Scientist: Which surface of the target does this binder cover?

Colleague: A patch of strands, loops and helical residues on the 3-phenylpropionate dioxygenase ferredoxin subunit from unclassified Methanomassiliicoccales. All structures and outcomes here are computed predictions, and real binding may differ.

Scientist: The target sequence is: MKVLVGKDADIKEGRLKGVVVDGRKFVVGRYLGQLFAMDGKCSHAGFDLIYGTVRDGTVICPAHGAAFDINDGRKVAHAGAKDLRVYIVSVEGDDVYMEI

The starting 80-residue minibinder is: SAEAAYKFVKMLIELHGKRHGLEAEAKAFLKELDKDPNSMRHIFRVFKKLRRFLEKKGLLNEQDRELFDNAEDTFEDQLQ

This is the structural model for those sequences.
């Protein structure tokens, strides 16, 4: 299912945008120009990743520093976290879409 | 959402209260937060007060400042 995320220009370098589809939370972000999308809740404690940071190709949960690779969702820090699912992101004109 | 914002700010208050031995002050911030917990504007106001308080005490390292900067942008984006 392809969903509209928003305008490409509105997803700034190093920022996360939240998307909710049928009660499911997602985050879409940009790192070194690359768009990415993943599950929007940290797998460790369920905190929303929209308040997290993007650093060194990972999304870092604001609570306990669990980190997830932007390309495959694999945890790269914190033993209590589990991998997150990533989603295909595409750009059509000025619009960004996420395949869920 | 106000729910996500509330949980985030509550977590920050508790984290910094515990980290810096400021549990009494953290309780005061939590009490203030709970005065209007479904208001994004109120939650953001409490977030900013917490940030100023910690800055005045010199308790924010570089990673903390990055997190607070990103969060402030997220709040501003959601209030538009």
């Amino acid at each position: 299912m392809k969903v509209l995320v928003g305008k490409d220009a509105d997803i700034k370098e190093g920022r996360l945008k939240g998307v909710v589809v049928d009660g499911r939370k997602f985050v879409v972000g940009r790192y070194l120009g690359q768009l990415f999308a993943m599950d929007g809740k940290c797998s460790h404690a369920g905190f929303d990743l929209i308040y997290g940071t993007v650093r060194d190709g990972t999304v870092i949960c604001p609570a306990h520093g669990a980190a997830f690779d932007i390309n495959d969702g694999r945890k790269v820090a914190h033993a209590g976290a589990k991998d997150l699912r990533v989603y295909i992101v595409s750009v059509e004109g000025d619009d960004v879409y996420m395949e869920i | 959402s106000a729910e996500a914002a509330y949980k985030f700010v509550k977590m920050l208050i508790e984290l910094h209260g515990k980290r810096h031995g400021l549990e009494a002050e953290a309780k005061a911030f939590l009490k203030e937060l709970d005065k209007d917990p479904n208001s994004m504007r109120h939650i953001f106001r409490v977030f900013k007060k917490l940030r100023r308080f910690l800055e005045k005490k010199g308790l924010l390292n570089e990673q903390d400042r990055e997190l607070f900067d990103n969060a402030e942008d997220t709040f501003e984006d959601q209030l538009q």

How do they meet?

Colleague: On binder helix 1, Ala4 rests against target Asp48, while Phe8 and Met11 together cover target Phe47, Tyr51, Pro62 and Ala63. Helix 4 shares that hydrophobic patch and forms salt bridges with target Arg15 and Arg55. Each design is compared with the parent sequence, meaning the best so far, and every replacement is in the binder.

Scientist: Asn70 touches target Arg15 and Thr53, Asp73 pairs with that arginine, and Arg65 has no steady partner. Does binding rise after Arg65→Gln/Asn70→Gln/Asp73→Tyr?

Colleague: Yes, predicted binding rises, and this becomes the parent sequence. Gln70 hydrogen-bonds to the target backbone at Leu16 and Ile50, Tyr73 at Asp10, and the unchanged Lys7 at Ala45. Tyr73 also lies against target Arg15. Together these may outweigh the lost salt bridge.

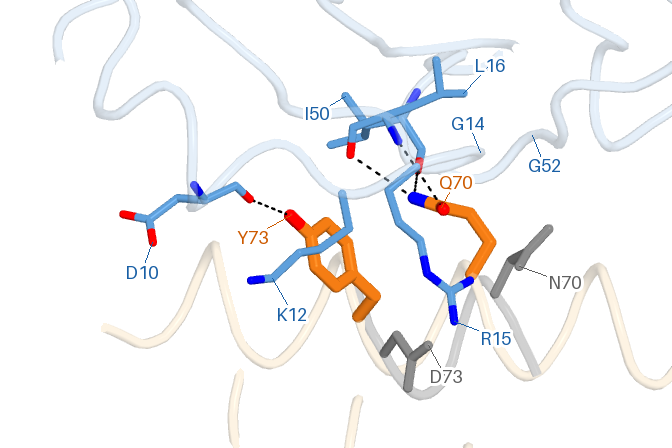
Asn70→Gln/Asp73→Tyr near target Asp10, Arg15, Leu16 and Ile50, with old side chains gray, new ones orange and target residues blue. Only one of the repeated predictions is pictured each time, with dashes for its possible hydrogen bonds; the discussion ignores those that don't recur across predictions.

Scientist: Leu67 contacts target Gly52, Thr53 and Pro62, Asp69 grazes target Arg15, and Thr74 bonds to the backbone of target Ile50. Is binding lost with Leu67→Ser/Asp69→Tyr/Thr74→Leu?

Colleague: Yes, predicted binding declines sharply, and no reliable complex emerges. Serine offers less hydrophobic surface and leucine lacks threonine's hydroxyl, so either could contribute.

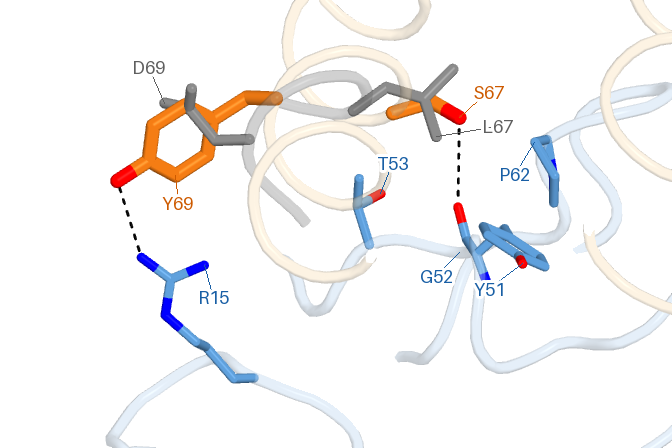
Leu67→Ser/Asp69→Tyr near target Arg15, Thr53 and Pro62.

Scientist: Gln70 and Tyr73 make those backbone bonds, and Gln78 brushes target Ile50. Which way does binding move with Gln70→Asn/Tyr73→Asp/Gln78→Glu?

Colleague: Downward: modelled binding deteriorates. Asp73 regains the salt bridge to target Arg15 and Asn70 touches target Thr53, but the backbone bonds from binder positions 7, 70 and 73 disappear. The salt bridge seems insufficient compensation, even with a new bond from Thr74 to the same arginine.

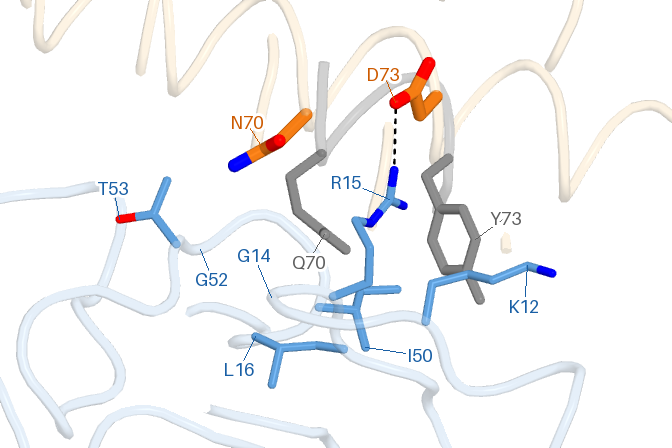
Gln70→Asn/Tyr73→Asp near target Arg15, Leu16, Ile50 and Thr53.

Scientist: Lys7 bonds to target Ala45 and leans on target Phe47, while Gln70 links target Leu16 and Ile50. Does Lys7→Arg/Gln70→Ala hold on more tightly?

Colleague: Seemingly yes, by prediction, and it becomes the parent sequence. Arg7 bonds to the backbone of target Gly46, though near the like charge of target Lys41. Ala70 makes little contact, and Tyr73 loses its backbone bond. These contacts do not explain the gain.

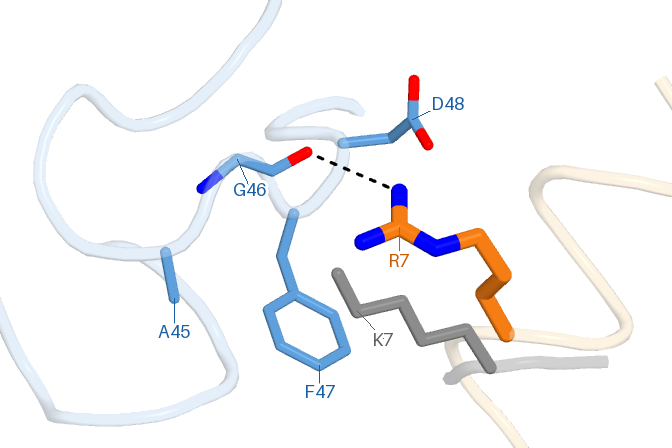
Lys7→Arg near target Ala45, Gly46 and Phe47.

Scientist: Ser1 skims target Lys25 and Tyr51, Ala5 that same tyrosine, and Asp69 target Arg15. Is Ser1→Thr/Ala5→Val/Asp69→Ser a worse binder than the parent sequence?

Colleague: Yes, it is predicted to bind far worse, with no dependable placement. Branched valine suits helices less than alanine does and might crowd target Tyr51, but its effect is not isolated.

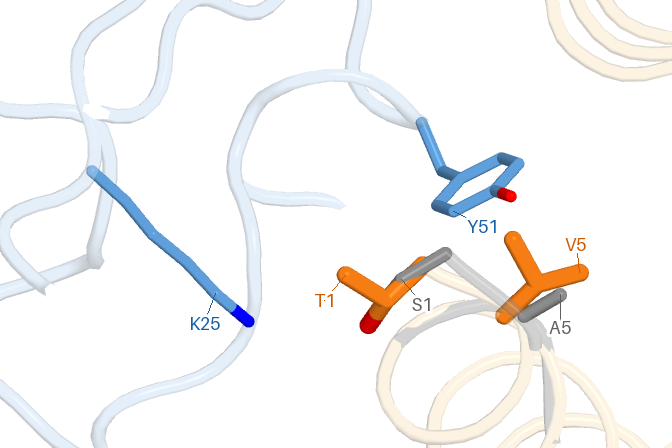
Ser1→Thr/Ala5→Val overlaid on the parent's pose, near target Lys25 and Tyr51.

Scientist: Glu3 has no stable contact, Arg7 bonds to target Gly46, and Thr74 sits against target Ile50 and Tyr51. Does binding rise after Glu3→Asp/Arg7→Asp/Thr74→Met?

Colleague: No, predicted binding falls steeply, leaving the arrangement uncertain. Methionine replaces a small hydrogen-bonding side chain with a long one, and Asp7 may be repelled by target Asp48.

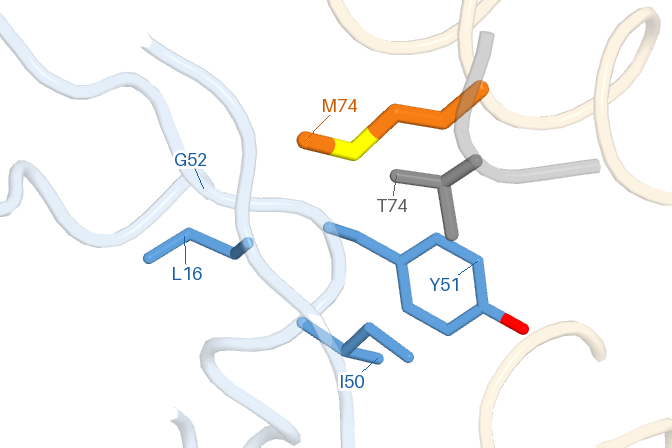
Thr74→Met near target Leu16, Ile50 and Tyr51.

Scientist: Phe8 lies against target Tyr51 and Pro62, with Ala5 at the tyrosine's edge and Glu3 free. Is binding lost with Glu3→Val/Ala5→Val/Phe8→Tyr?

Colleague: Yes, computed binding declines greatly, without a credible docking. The added hydroxyl may be costly to bury in this hydrophobic patch, although Val5 is again a suspect.

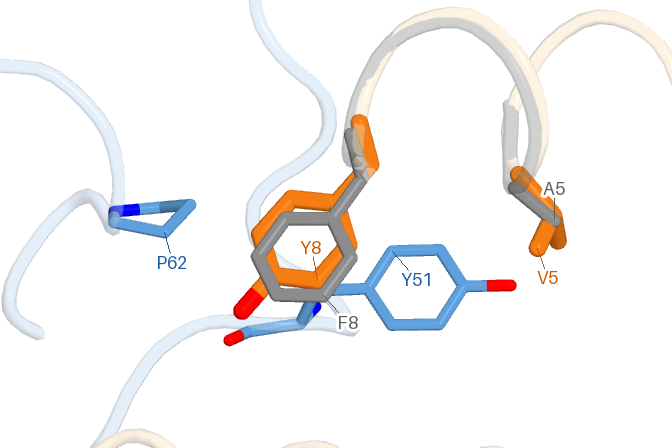
Phe8→Tyr/Ala5→Val overlaid on the parent's pose, near target Tyr51 and Pro62.

Scientist: Met11 covers target Phe47, Pro62 and Ala63, and Arg7 reaches target Gly46. In which direction does Arg7→Thr/Met11→Gln take binding?

Colleague: Far downward in the prediction, with no trustworthy complex. Polar glutamine probably suits that nonpolar surface poorly, and threonine may be too short to reach the target's loop.

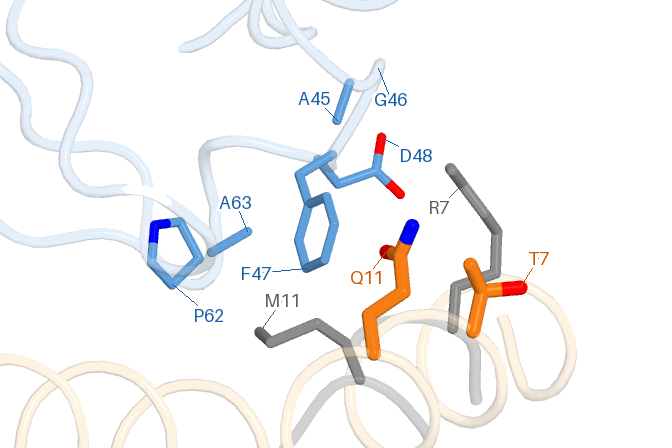
Arg7→Thr/Met11→Gln near target Gly46, Phe47, Pro62 and Ala63.

Scientist: Phe8 spans target Tyr51 and Pro62, whereas Asp69 hardly meets target Arg15. Does Phe8→Val/Asp69→Asn grip more tightly?

Colleague: Seemingly not; its predicted grip loosens greatly, and its position is unresolved. Losing the aromatic ring is the likelier cause, since valine covers much less surface.

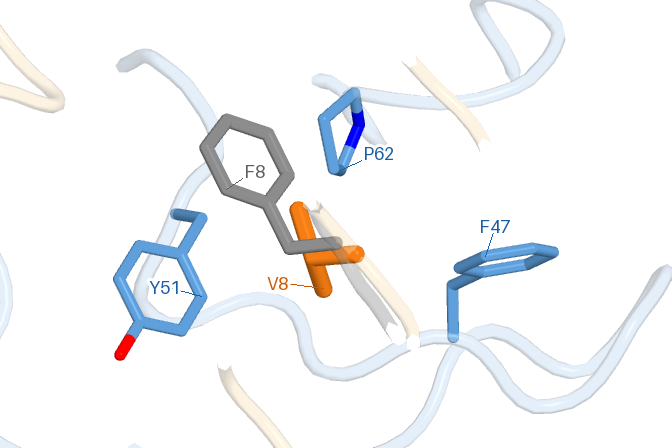
Phe8→Val overlaid on the parent's pose, near target Phe47, Tyr51 and Pro62.

Scientist: Arg7 bonds to target Gly46, Tyr73 rests on target Lys12 and Arg15, and Glu76 has no lasting partner. Is the binder worse after Arg7→Lys/Tyr73→Asp/Glu76→Lys?

Colleague: Yes, it is expected to bind worse. Lys7 only brushes target Gly46 and Phe47, while Asp73 pairs with target Arg15. That salt bridge again accompanies a decline, suggesting that tyrosine's broad face serves better here.

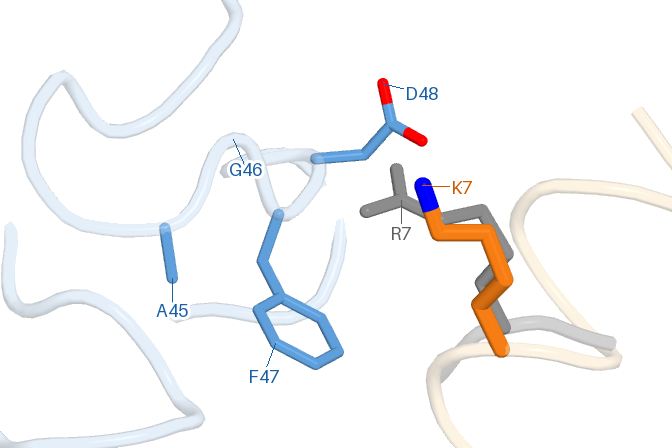
Arg7→Lys near target Gly46, Phe47 and Asp48.

Scientist: Arg7 and Thr74 bond to the target backbone at Gly46 and Ile50, respectively. Does binding rise after Arg7→Lys/Thr74→Ser?

Colleague: Yes, modelled binding rises, giving a new parent sequence. Lys7 bonds to the backbone of target Ala45 and lies along target Phe47. Ser74 keeps threonine's backbone bond and its contact with target Ile50 and Tyr51. The methyl group thus seems dispensable, though neither replacement earns the credit alone.

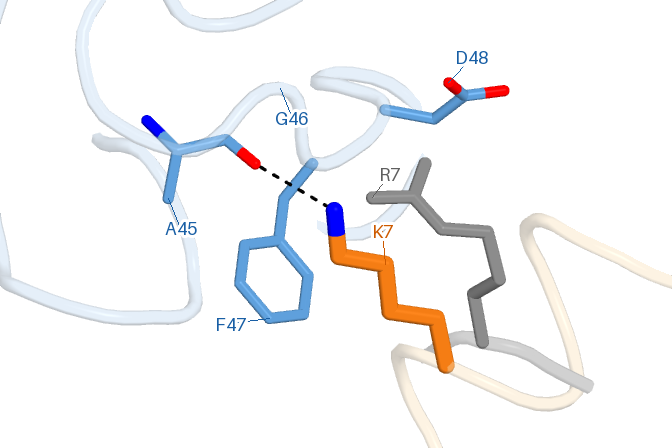
Arg7→Lys near target Ala45, Gly46 and Phe47.

Scientist: Ala70 lightly touches target Arg15, Gly52 and Thr53, while Gln78 contacts target Ile50 and hydrogen-bonds to target Tyr51. Is binding lost with Ala70→Phe/Gln78→Leu?

Colleague: Yes, predicted binding drops heavily, and no convincing fit appears. A rigid ring may be too bulky at position 70, and leucine cannot supply glutamine's hydrogen bond.

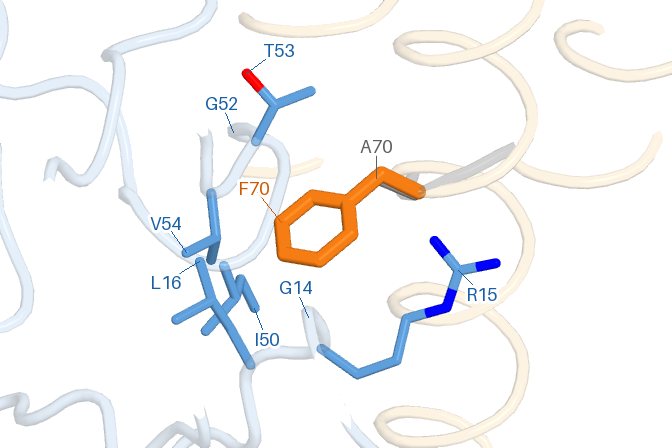
Ala70→Phe overlaid on the parent's pose, near target Arg15, Leu16, Gly52 and Thr53.

Scientist: Ala4 sits against target Asp48, and Ala5 grazes target Tyr51. Which way does Ala4→Val/Ala5→Gly shift binding?

Colleague: Downward: computed binding deteriorates severely. Val4 touches both target residues, but Lys7 loses target Ala45 and Phe47, and Leu67 loses target Thr53. Valine may wedge helix 1 away from the loop, or glycine may loosen that helix.

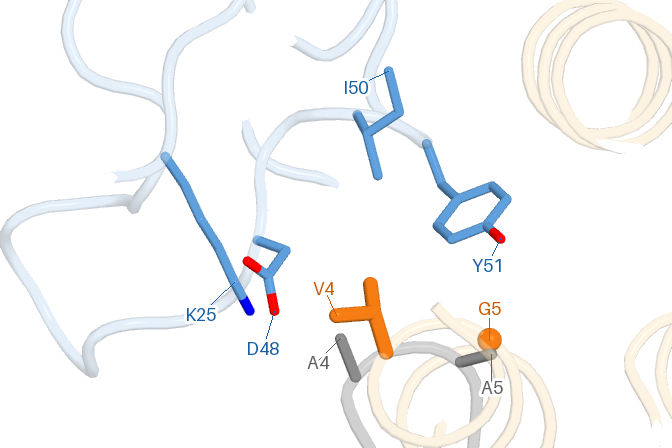
Ala4→Val/Ala5→Gly near target Asp48 and Tyr51.

Scientist: Ala5 just reaches target Tyr51, Ala70 skims target Arg15, Gly52 and Thr53, and Leu15 has no steady contact. Does Ala5→Gly/Leu15→Tyr/Ala70→Gln hold more tightly?

Colleague: Seemingly yes, as modelled, and all three enter the parent sequence. Gln70 hydrogen-bonds to target Arg15 and the target backbone at Leu16 and Ile50. That plausibly drives the gain, since Gly5 and Tyr15 add no contacts, but it is not isolated. Glycine's presence here also points toward Val4 as the previous design's problem.

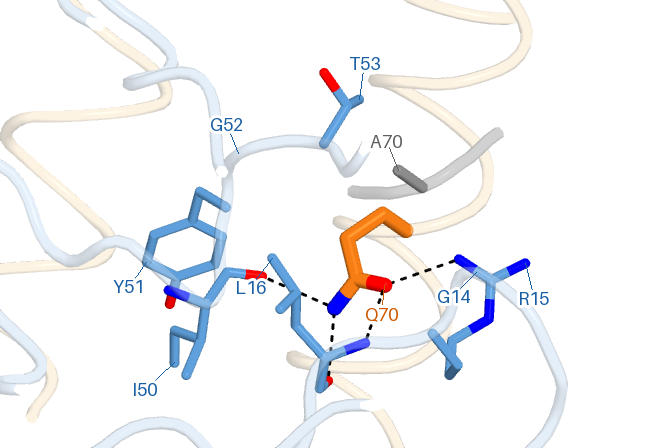
Ala70→Gln near target Arg15, Leu16 and Ile50.

Scientist: Gln70 holds that network, Ser1 bonds to target Lys25, and Ser74 to target Ile50. Is Ser1→Pro/Gln70→Asn/Ser74→Gln worse than the parent sequence?

Colleague: Yes, it is predicted to bind much worse. Pro1 has no steady contact. Asn70 keeps a bond to target Arg15, but its backbone partner becomes target Gly52, while Gln74 bonds to target Leu16. Lys7 loses its backbone bond, and Asp77 its salt bridge to target Lys17. The altered side-chain lengths may shift how the binder sits.

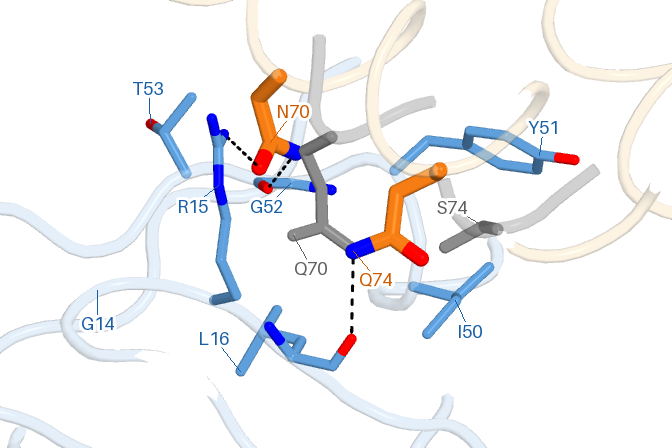
Gln70→Asn/Ser74→Gln near target Arg15, Leu16, Ile50 and Gly52.

Scientist: Ala4 meets target Asp48, and Ala71 brushes target Tyr51. Does binding rise after Ala4→Gln/Ala71→Leu?

Colleague: No, expected binding falls sharply, with no reliable arrangement. Larger side chains may keep the helices from approaching the target closely.

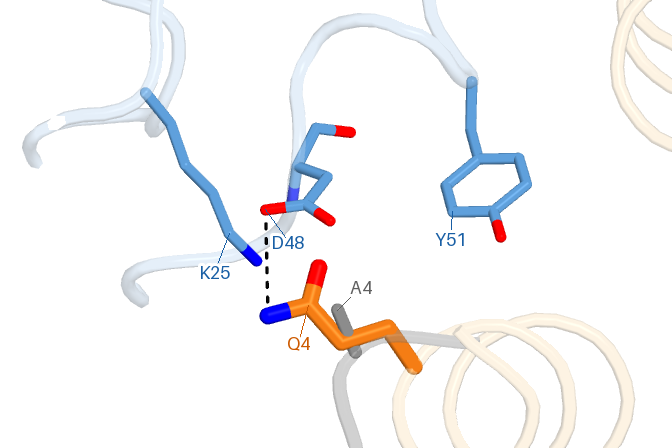
Ala4→Gln near target Lys25, Asp48 and Tyr51.

Scientist: Which design is best overall?

Colleague: The one carrying Ala5→Gly/Leu15→Tyr/Arg65→Gln/Asn70→Gln/Asp73→Tyr/Thr74→Ser relative to the start. Its predicted binding is far better than the starting binder's, and its interface is modelled with confidence.

Its sequence is: SAEAGYKFVKMLIEYHGKRHGLEAEAKAFLKELDKDPNSMRHIFRVFKKLRRFLEKKGLLNEQDQELFDQAEYSFEDQLQ

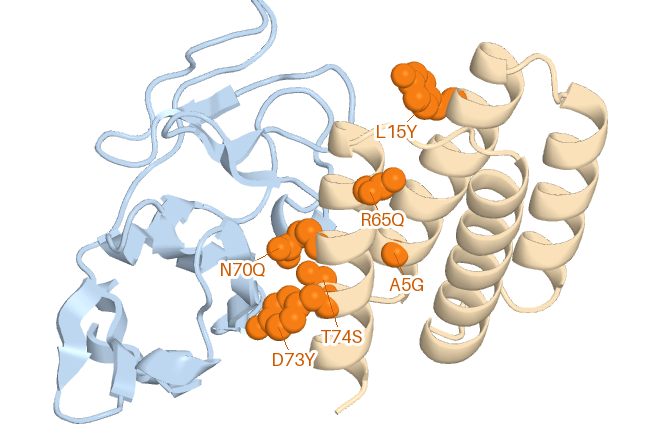
The whole final complex, with the target pale blue, the binder pale orange and side chains that differ from the start as orange spheres.

Scientist: What does this target want from a binder?

Colleague: The predictions favor hydrophobic cover over target Phe47, Tyr51, Pro62 and Ala63, supplied by binder Phe8, Met11, Leu67 and Phe75. Around it, they favor side chains of suitable length to bond to the target backbone: lysine or arginine at binder position 7, serine or threonine at 74, and glutamine at 70, where alanine also works. Tyrosine appears preferable to aspartate at 73, beside target Arg15. Binder Glu66 and Asp77 pair with target Arg55 and Lys17, and binder Gln78 bonds to target Tyr51.

The predictions disfavor designs with extra bulk at binder positions 4, 5, 71 or 74, a ring or asparagine at 70, a short side chain at 7, or less hydrophobic cover at 8, 11 or 67. Because the replacements come in groups, each of these preferences remains an inference.